Interviewer: The target is the type-F conjugative transfer system secretin TraK, from an unclassified Endozoicomonas: MNKTHVVSVCLYCSLTLAAAPVKLQVSPGQQQPVTLSRLHLNRIVTPFAAPQIRTIDQADIRIEGSVIYLSSQQEKPFVVYITPHDNESHALSLLVTPLDVPPKEIQLSLSKQWQQKNQP

The starting antibody Fv is: VH: QVQLQQSGAEVKKPGESLKISCKGSGYTFTDSAIGWVRQMPGKGLEWMGIILLPDSDIRYSPSFQGQVTISADKSISTAYMQWSSLKASDTAMYYCARRAIEYDSSSGAYRLSDKPIWGQGTMVTVSS VL: DIQMTQSPSTLSASVGDRVTITCRASQSIRNRLAWYQQKPGKAPKLLIYQASKLESGVPSRFSGSESGTEFTLTISSLQPDDFATYYCQQLFLGSYTFGQGTKLEIK

This is the structural model for those sequences.
Amino acid sequence: MNKTHVVSVCLYCSLTLAAAPVKLQVSPGQQQPVTLSRLHLNRIVTPFAAPQIRTIDQADIRIEGSVIYLSSQQEKPFVVYITPHDNESHALSLLVTPLDVPPKEIQLSLSKQWQQKNQP
Amino acid sequence: QVQLQQSGAEVKKPGESLKISCKGSGYTFTDSAIGWVRQMPGKGLEWMGIILLPDSDIRYSPSFQGQVTISADKSISTAYMQWSSLKASDTAMYYCARRAIEYDSSSGAYRLSDKPIWGQGTMVTVSS
Amino acid sequence: DIQMTQSPSTLSASVGDRVTITCRASQSIRNRLAWYQQKPGKAPKLLIYQASKLESGVPSRFSGSESGTEFTLTISSLQPDDFATYYCQQLFLGSYTFGQGTKLEIK
Repeated sequence: MNKTHVVSVCLYCSLTLAAAPVKLQVSPGQQQPVTLSRLHLNRIVTPFAAPQIRTIDQADIRIEGSVIYLSSQQEKPFVVYITPHDNESHALSLLVTPLDVPPKEIQLSLSKQWQQKNQP
Repeated sequence: QVQLQQSGAEVKKPGESLKISCKGSGYTFTDSAIGWVRQMPGKGLEWMGIILLPDSDIRYSPSFQGQVTISADKSISTAYMQWSSLKASDTAMYYCARRAIEYDSSSGAYRLSDKPIWGQGTMVTVSS
Repeated sequence: DIQMTQSPSTLSASVGDRVTITCRASQSIRNRLAWYQQKPGKAPKLLIYQASKLESGVPSRFSGSESGTEFTLTISSLQPDDFATYYCQQLFLGSYTFGQGTKLEIK
């Protein structure tokens, strides 16, 4: 009974709050253009278990597991670097253009070609 | 100069698949968005959806969600609309329209341009 | 989705008349509204953007205004070239819906 109620509330909130995720395959060393909501909190799902992020001081950032929550009132494009926690030198680079759009979820994965070249 | 060239008219039967194209030239394709508009014979304009080209973010009108697929190939500056199974009610003129992603000084933010560039339209006829 | 309610559906008028066409948004869209003219077999032509700004090359007899969520296109003195179908389109926040259209016919 309680499980059914909780599932209904979570599913309803999911369907009403977010647009479909933007799925991007990215390669370290290549800058990926993205668009994010200027008006709302955005969600970036990274391919790293404990990501680190470096960006402009005006961005508000919260990290939970592999996920980065990002908001900014920045009017111009800005860069976001995302690295693995374990000192890997291969940073993901995003060029963010803030737009007047609804909240976005971006799901990042490493490109297959890069993974094959960098497999042990 | 900015131009959009759409693929030619199509005559199809119900149940067939179709992919139509919209090729942009004279501008940086990835600094823009491509929207799609349907106009059934004798009817009004209907917004179908849009693709933001920097990250291929696709948004559909609720009336068209699950009915069509919007996509793009950035390497050839081309956006697409695709049906997996056409219906007679898909008979319509289909327009693509380009809007720049540009800084608007009055709002202090980037946004889609208020001034679209239209393609010439693709007539799709679906009949038994 | 933001609904745009356009009226009238059809308008009969004579050359020289002042005509008005109205669109109402279901919620605030600020000034993110455009007016288009469309003639048979052609893509829409932009007339007015940001609710009230006249596009280059559009005759000054066309004007747009807004009050809250209500937007008006006015043609101050109708000319023969103005007989066409008119649409509003809102451009606010990820949805780009059109009004139903107004066919302007010669009386």

Designer: Every structure and binding effect discussed here is predicted, not measured.

Interviewer: Numbering each chain sequentially, what does heavy-chain Asp55 to Ile do?

Designer: It gives a large predicted loss. In CDR-H2, the aspartate lies against target Val22, Leu24 and Val34, hydrogen-bonds to the backbone and side chain of Thr35, and forms a salt bridge with Lys104. Isoleucine cannot supply those polar bonds, which may be why this design has no reliable bound position.

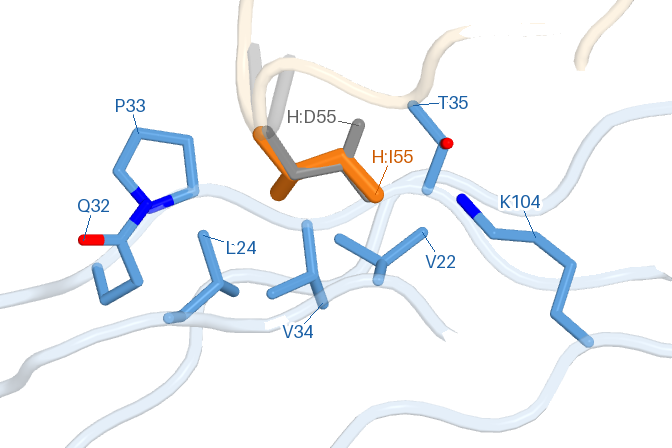
Heavy-chain Asp55 (gray) to Ile (orange), overlaid on the earlier pose, with target residues including Val22, Thr35 and Lys104 in blue. In every panel, a dashed line is a polar contact in that particular model; a bond that most other predictions lack is treated as absent in the text.

Interviewer: What about heavy-chain Ala33 to Val with light-chain Gly94 to Ser?

Designer: The pair is expected to reduce affinity. Neither residue at heavy-chain position 33 keeps in contact with TraK. Light-chain Gly94 grazes target Asp100 and Pro102, while serine rests on Pro102. Heavy-chain Asp55 trades packing on target Leu24 for Thr35, heavy-chain Tyr110 loses target Lys76, and heavy-chain Arg111 approaches the likewise positive target Arg38. These shifts may be costly, but neither mutation can be singled out.

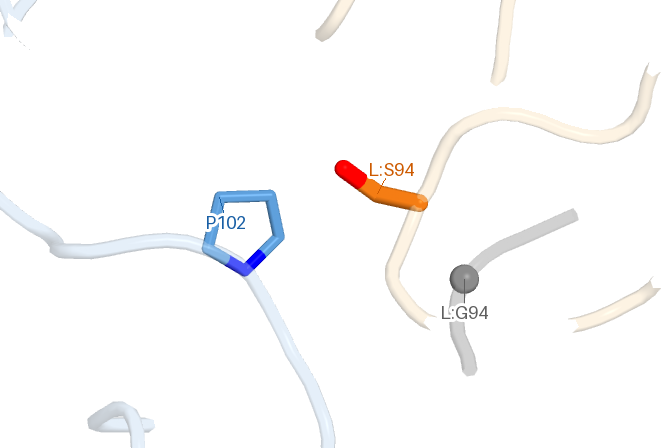
Light-chain Gly94 to Ser, beside target Pro102.

Interviewer: How does heavy-chain Ile101 to Thr fare?

Designer: The modelled interaction gets weaker. This CDR-H3 isoleucine packs against target Leu99, which the smaller, more polar threonine hardly reaches. The likely cost is lost hydrophobic contact.

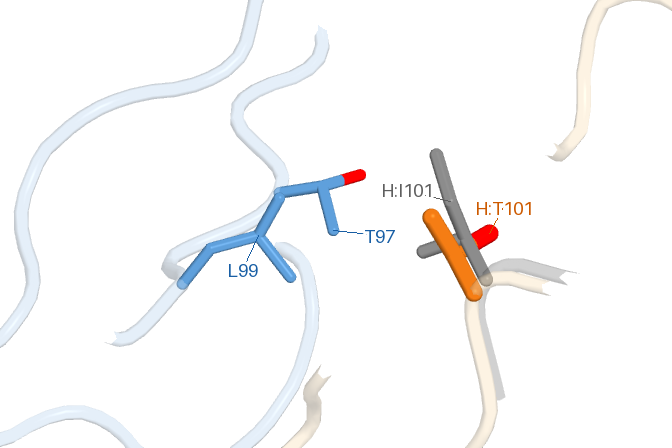
Heavy-chain Ile101 to Thr, with target Thr97 and Leu99.

Interviewer: And heavy-chain Ile101 to Asn?

Designer: That is also a predicted loss. Packing against target Leu99 gives way to glancing contact with Thr97 and Leu99. Both polar replacements suggest that this leucine needs a nonpolar partner, and the starting design remains the baseline.

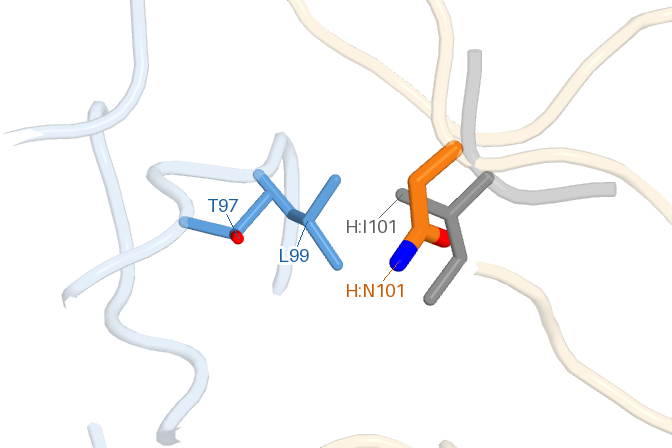
Heavy-chain Ile101 to Asn, with target Thr97 and Leu99.

Interviewer: What happens with heavy-chain Gly108 to Lys and Leu112 to Ile together?

Designer: They are expected to enhance affinity, and both enter the baseline. Heavy-chain position 108 only brushes target Glu75, before and after. Heavy-chain Leu112 has no lasting contact, but isoleucine, branching closer to the backbone, settles against target Leu99.

Elsewhere, heavy-chain Asp55 gains packing on target Thr35, heavy-chain Tyr103 meets target Lys76, and heavy-chain Tyr110 forms a backbone-to-backbone hydrogen bond with target Glu75. Heavy-chain Ala109 loses its packing on target Arg38. CDR-H3 may sit better overall, though each mutation's share is unknown.

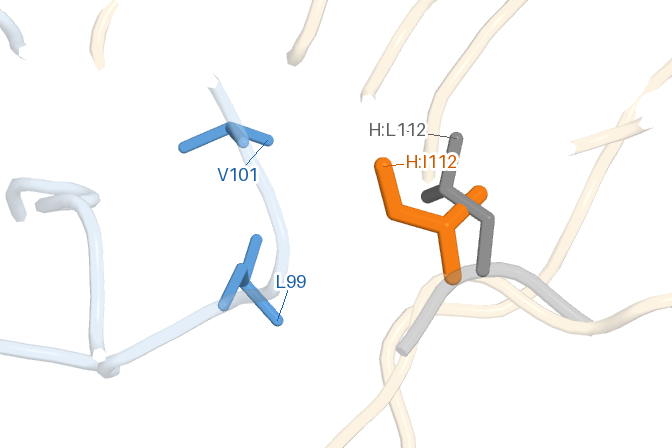
Heavy-chain Leu112 to Ile, with target Leu99 and Val101.

Interviewer: What does light-chain Ser95 to Met do?

Designer: Predicted affinity is essentially unchanged. Neither side chain at this CDR-L3 position engages the target consistently, so the added hydrophobic length apparently goes unused. The baseline keeps serine.

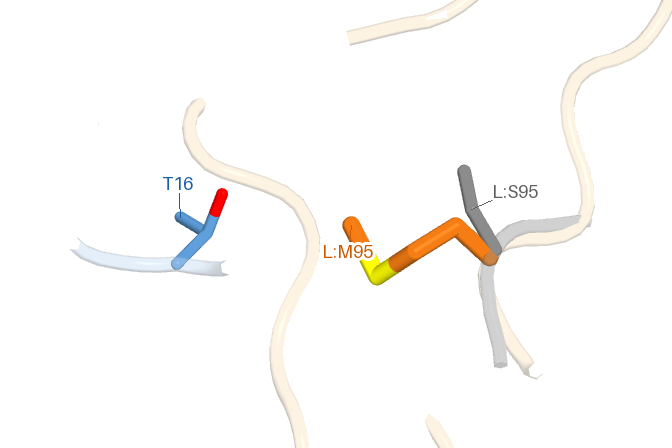
Light-chain Ser95 to Met, with the earlier binder overlaid on the new pose and target Thr16 drawn.

Interviewer: How about heavy-chain Ile112 to Trp?

Designer: The modelled interaction gets much weaker. Tryptophan still contacts target Leu99, but heavy-chain Ile101 shifts from that leucine to target Thr97. Heavy-chain Asp55 and Arg59 lose packing on target Thr35 and Pro102, respectively, while heavy-chain Ala109 and Tyr110 gain it on target Arg38 and Glu75. The bulky ring probably crowds its neighbours and disturbs the wider fit.

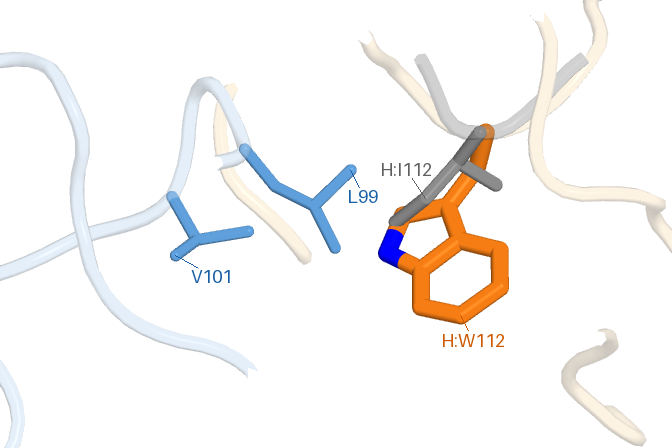
Heavy-chain Ile112 to Trp, with target Leu99 and Val101.

Interviewer: What comes of combining heavy-chain Arg59 to Ile and Ile101 to Val?

Designer: A predicted loss, so neither is kept. Heavy-chain Arg59 rests on target Pro102, close to the like charge of Lys104, whereas isoleucine contacts target Val101. The new heavy-chain valine still reaches target Leu99, and light-chain Arg32 gains a salt bridge with target Asp100. However, heavy-chain Ile112 loses target Leu99, and heavy-chain Asp55 loses target Val22 and Leu24. That lost packing may outweigh the better charge arrangement, but this design cannot separate the mutations.

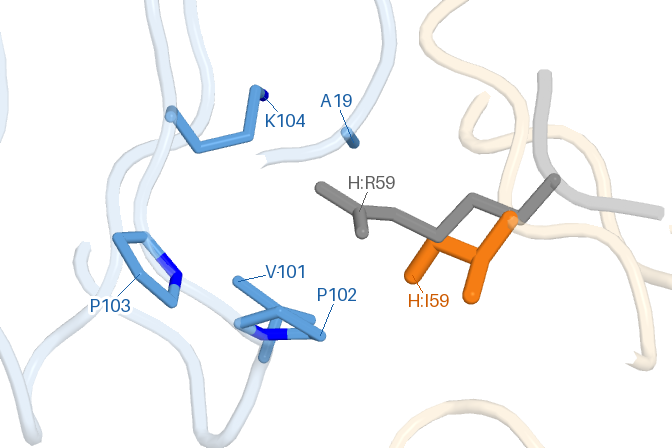
Heavy-chain Arg59 to Ile, with target Val101, Pro102 and Lys104.

Interviewer: And heavy-chain Tyr110 to Arg with light-chain Arg32 to Met?

Designer: This design is expected to reduce affinity sharply. Heavy-chain Tyr110 lies across target Lys76, Pro77 and Thr97, while its backbone hydrogen-bonds to target Arg38 and Glu75. Arginine retains only the Pro77 and Thr97 packing, and heavy-chain Tyr103 also loses target Lys76. The light-chain mutation removes a faint contact with target Asp100. Losing the aromatic ring plausibly matters, although either mutation could contribute.

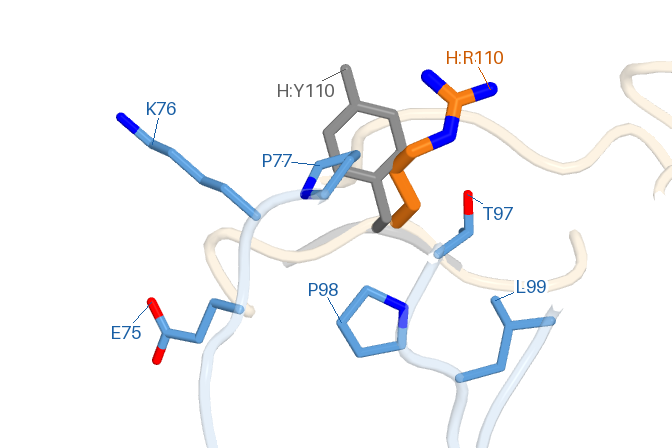
Heavy-chain Tyr110 to Arg, with target Glu75, Lys76, Pro77 and Thr97.

Interviewer: What about heavy-chain Tyr110 to Asp?

Designer: The modelled interaction weakens. Aspartate keeps the backbone bond to target Arg38 and the packing on Pro77 and Thr97, but not the Glu75 bond. Target Lys76 loses its packing with both this position and heavy-chain Tyr103. Since replacements of either charge shed those contacts, the ring's broad surface is probably what suits this patch.

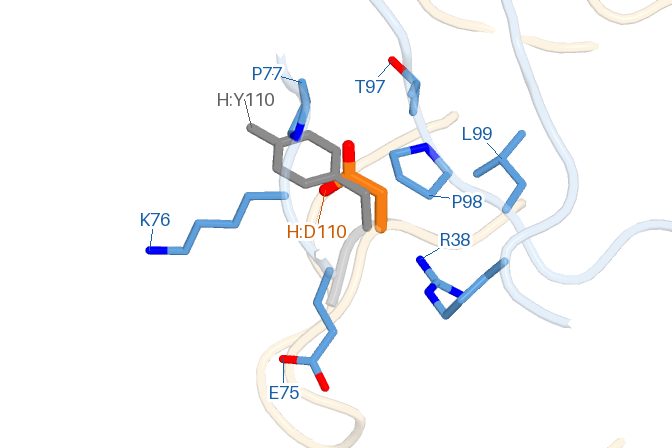
Heavy-chain Tyr110 to Asp, with target Arg38, Glu75, Lys76, Pro77 and Thr97.

Interviewer: How does heavy-chain Arg111 to Gln fare?

Designer: It brings a predicted gain and joins the baseline. Arginine skims target Arg38, Leu99 and Asp100, while glutamine skims only Leu99. Light-chain Leu93 also loses its packing on target Asp100. No new contact explains the gain, though a neutral side chain may ease repulsion from target Arg38.

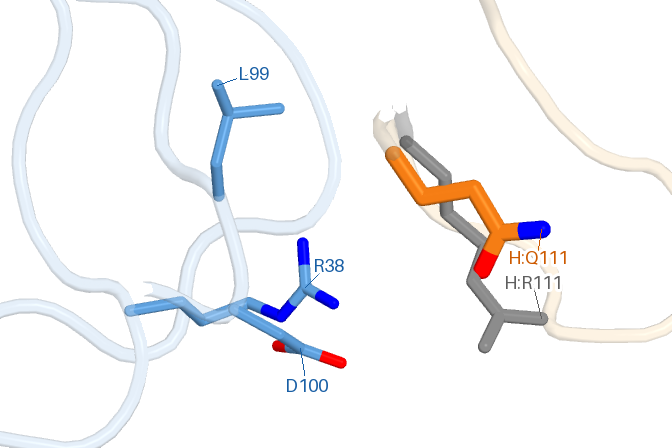
Heavy-chain Arg111 to Gln, with target Arg38, Leu99 and Asp100.

Interviewer: What does heavy-chain Asp55 to Tyr do?

Designer: Expected affinity falls steeply, and no dependable binding arrangement emerges. The compact aspartate bonds to target Thr35 and Lys104 while fitting against Val22, Leu24 and Val34. Tyrosine can hydrogen-bond, but it is uncharged and presumably too large to reproduce that geometry.

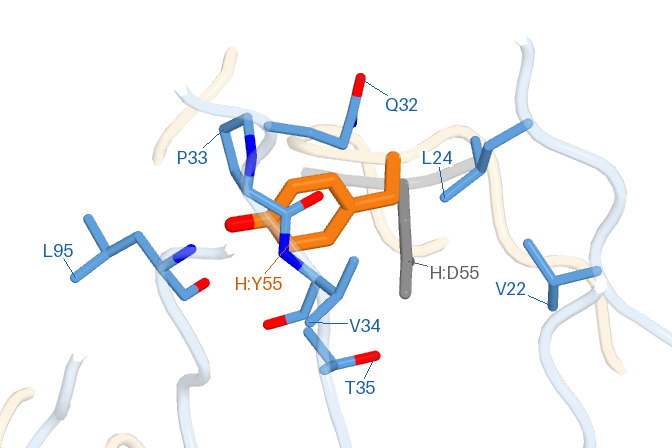
Heavy-chain Asp55 to Tyr, overlaid on the earlier pose, with target Val22, Leu24, Val34 and Thr35.

Interviewer: And heavy-chain Asp55 to Leu?

Designer: Again the predicted loss is large, with the antibody's placement too uncertain to assign contacts. Leucine roughly resembles aspartate in shape but cannot make its bonds to target Thr35 and Lys104. All three replacements point to a need for the carboxylate, despite its hydrophobic neighbours.

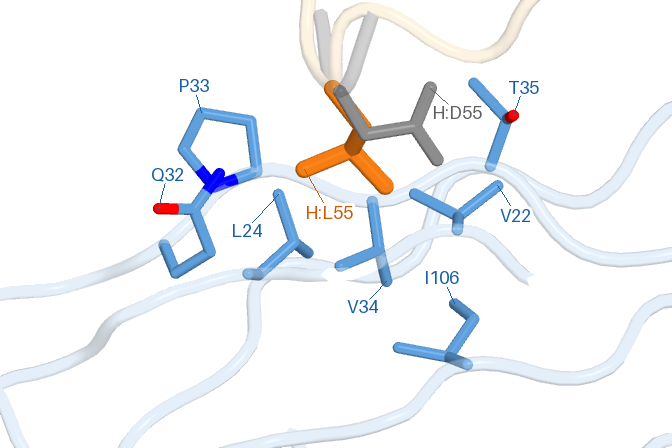
Heavy-chain Asp55 to Leu, overlaid on the earlier pose, with target Val22, Leu24, Val34 and Thr35.

Interviewer: What happens with heavy-chain Arg59 to Ile alone?

Designer: The modelled interaction gets stronger, and the mutation is kept. Packing moves from target Pro102 to Val101, and a positive charge disappears from beside target Lys104. Both the hydrophobic contact and the reduced repulsion plausibly help. This suggests that heavy-chain Ile101 to Val is the liability in the earlier pair, although the baseline now also carries heavy-chain Gln111.

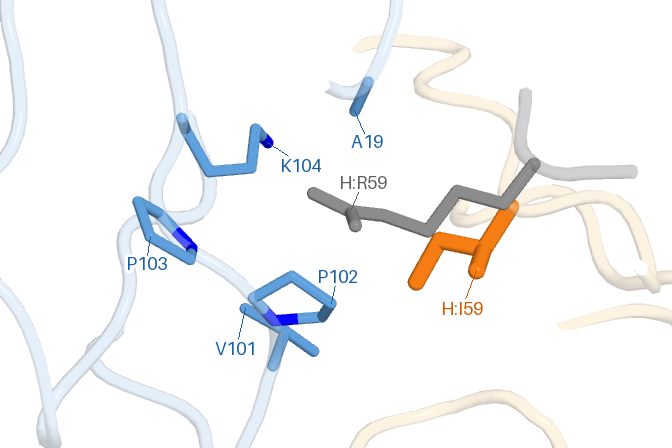
Heavy-chain Arg59 to Ile, with target Val101, Pro102 and Lys104.

Interviewer: Which design comes out best overall?

Designer: The one carrying heavy-chain Arg59 to Ile, Gly108 to Lys, Arg111 to Gln and Leu112 to Ile, with the light chain unchanged. It shows a large predicted gain over the start, and its interface is confidently modelled. Its sequence is: VH: QVQLQQSGAEVKKPGESLKISCKGSGYTFTDSAIGWVRQMPGKGLEWMGIILLPDSDIIYSPSFQGQVTISADKSISTAYMQWSSLKASDTAMYYCARRAIEYDSSSKAYQISDKPIWGQGTMVTVSS VL: DIQMTQSPSTLSASVGDRVTITCRASQSIRNRLAWYQQKPGKAPKLLIYQASKLESGVPSRFSGSESGTEFTLTISSLQPDDFATYYCQQLFLGSYTFGQGTKLEIK

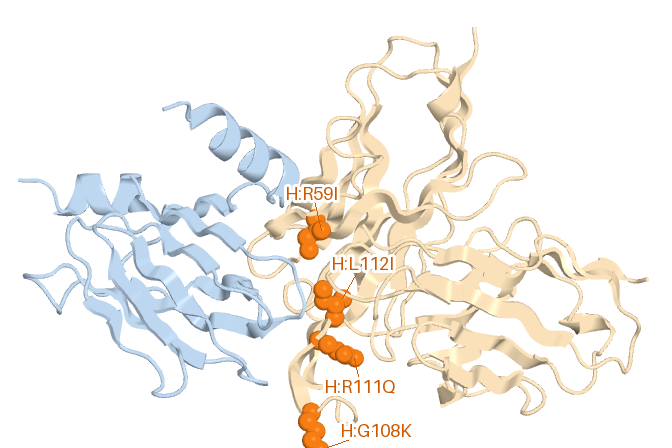
The whole final complex, with TraK pale blue, the antibody pale orange and the side chains that differ from the start as orange spheres.

Interviewer: So what does this target want from a binder?

Designer: In CDR-H2, the predictions favor heavy-chain Asp55 bonded to target Thr35 and sharing target Lys104 with heavy-chain Asp57. Nearby, they favor nonpolar heavy-chain Ile59 against target Val101.

In CDR-H3, they favor isoleucines at heavy-chain positions 101 and 112 around target Leu99, aromatic heavy-chain Tyr110 across target Lys76, Pro77 and Thr97, and neutral heavy-chain Gln111. The final model draws further support from light-chain Phe92 and Leu93 against target Leu39, and from a salt bridge between light-chain Arg30 and target Asp100, though no mutation tests these positions.

The predictions argue against hydrophobic or aromatic replacements for heavy-chain Asp55, polar residues at heavy-chain position 101, a bulky ring at 112 and charged substitutes for the tyrosine at 110. They also favor keeping arginines away from target Arg38 and Lys104.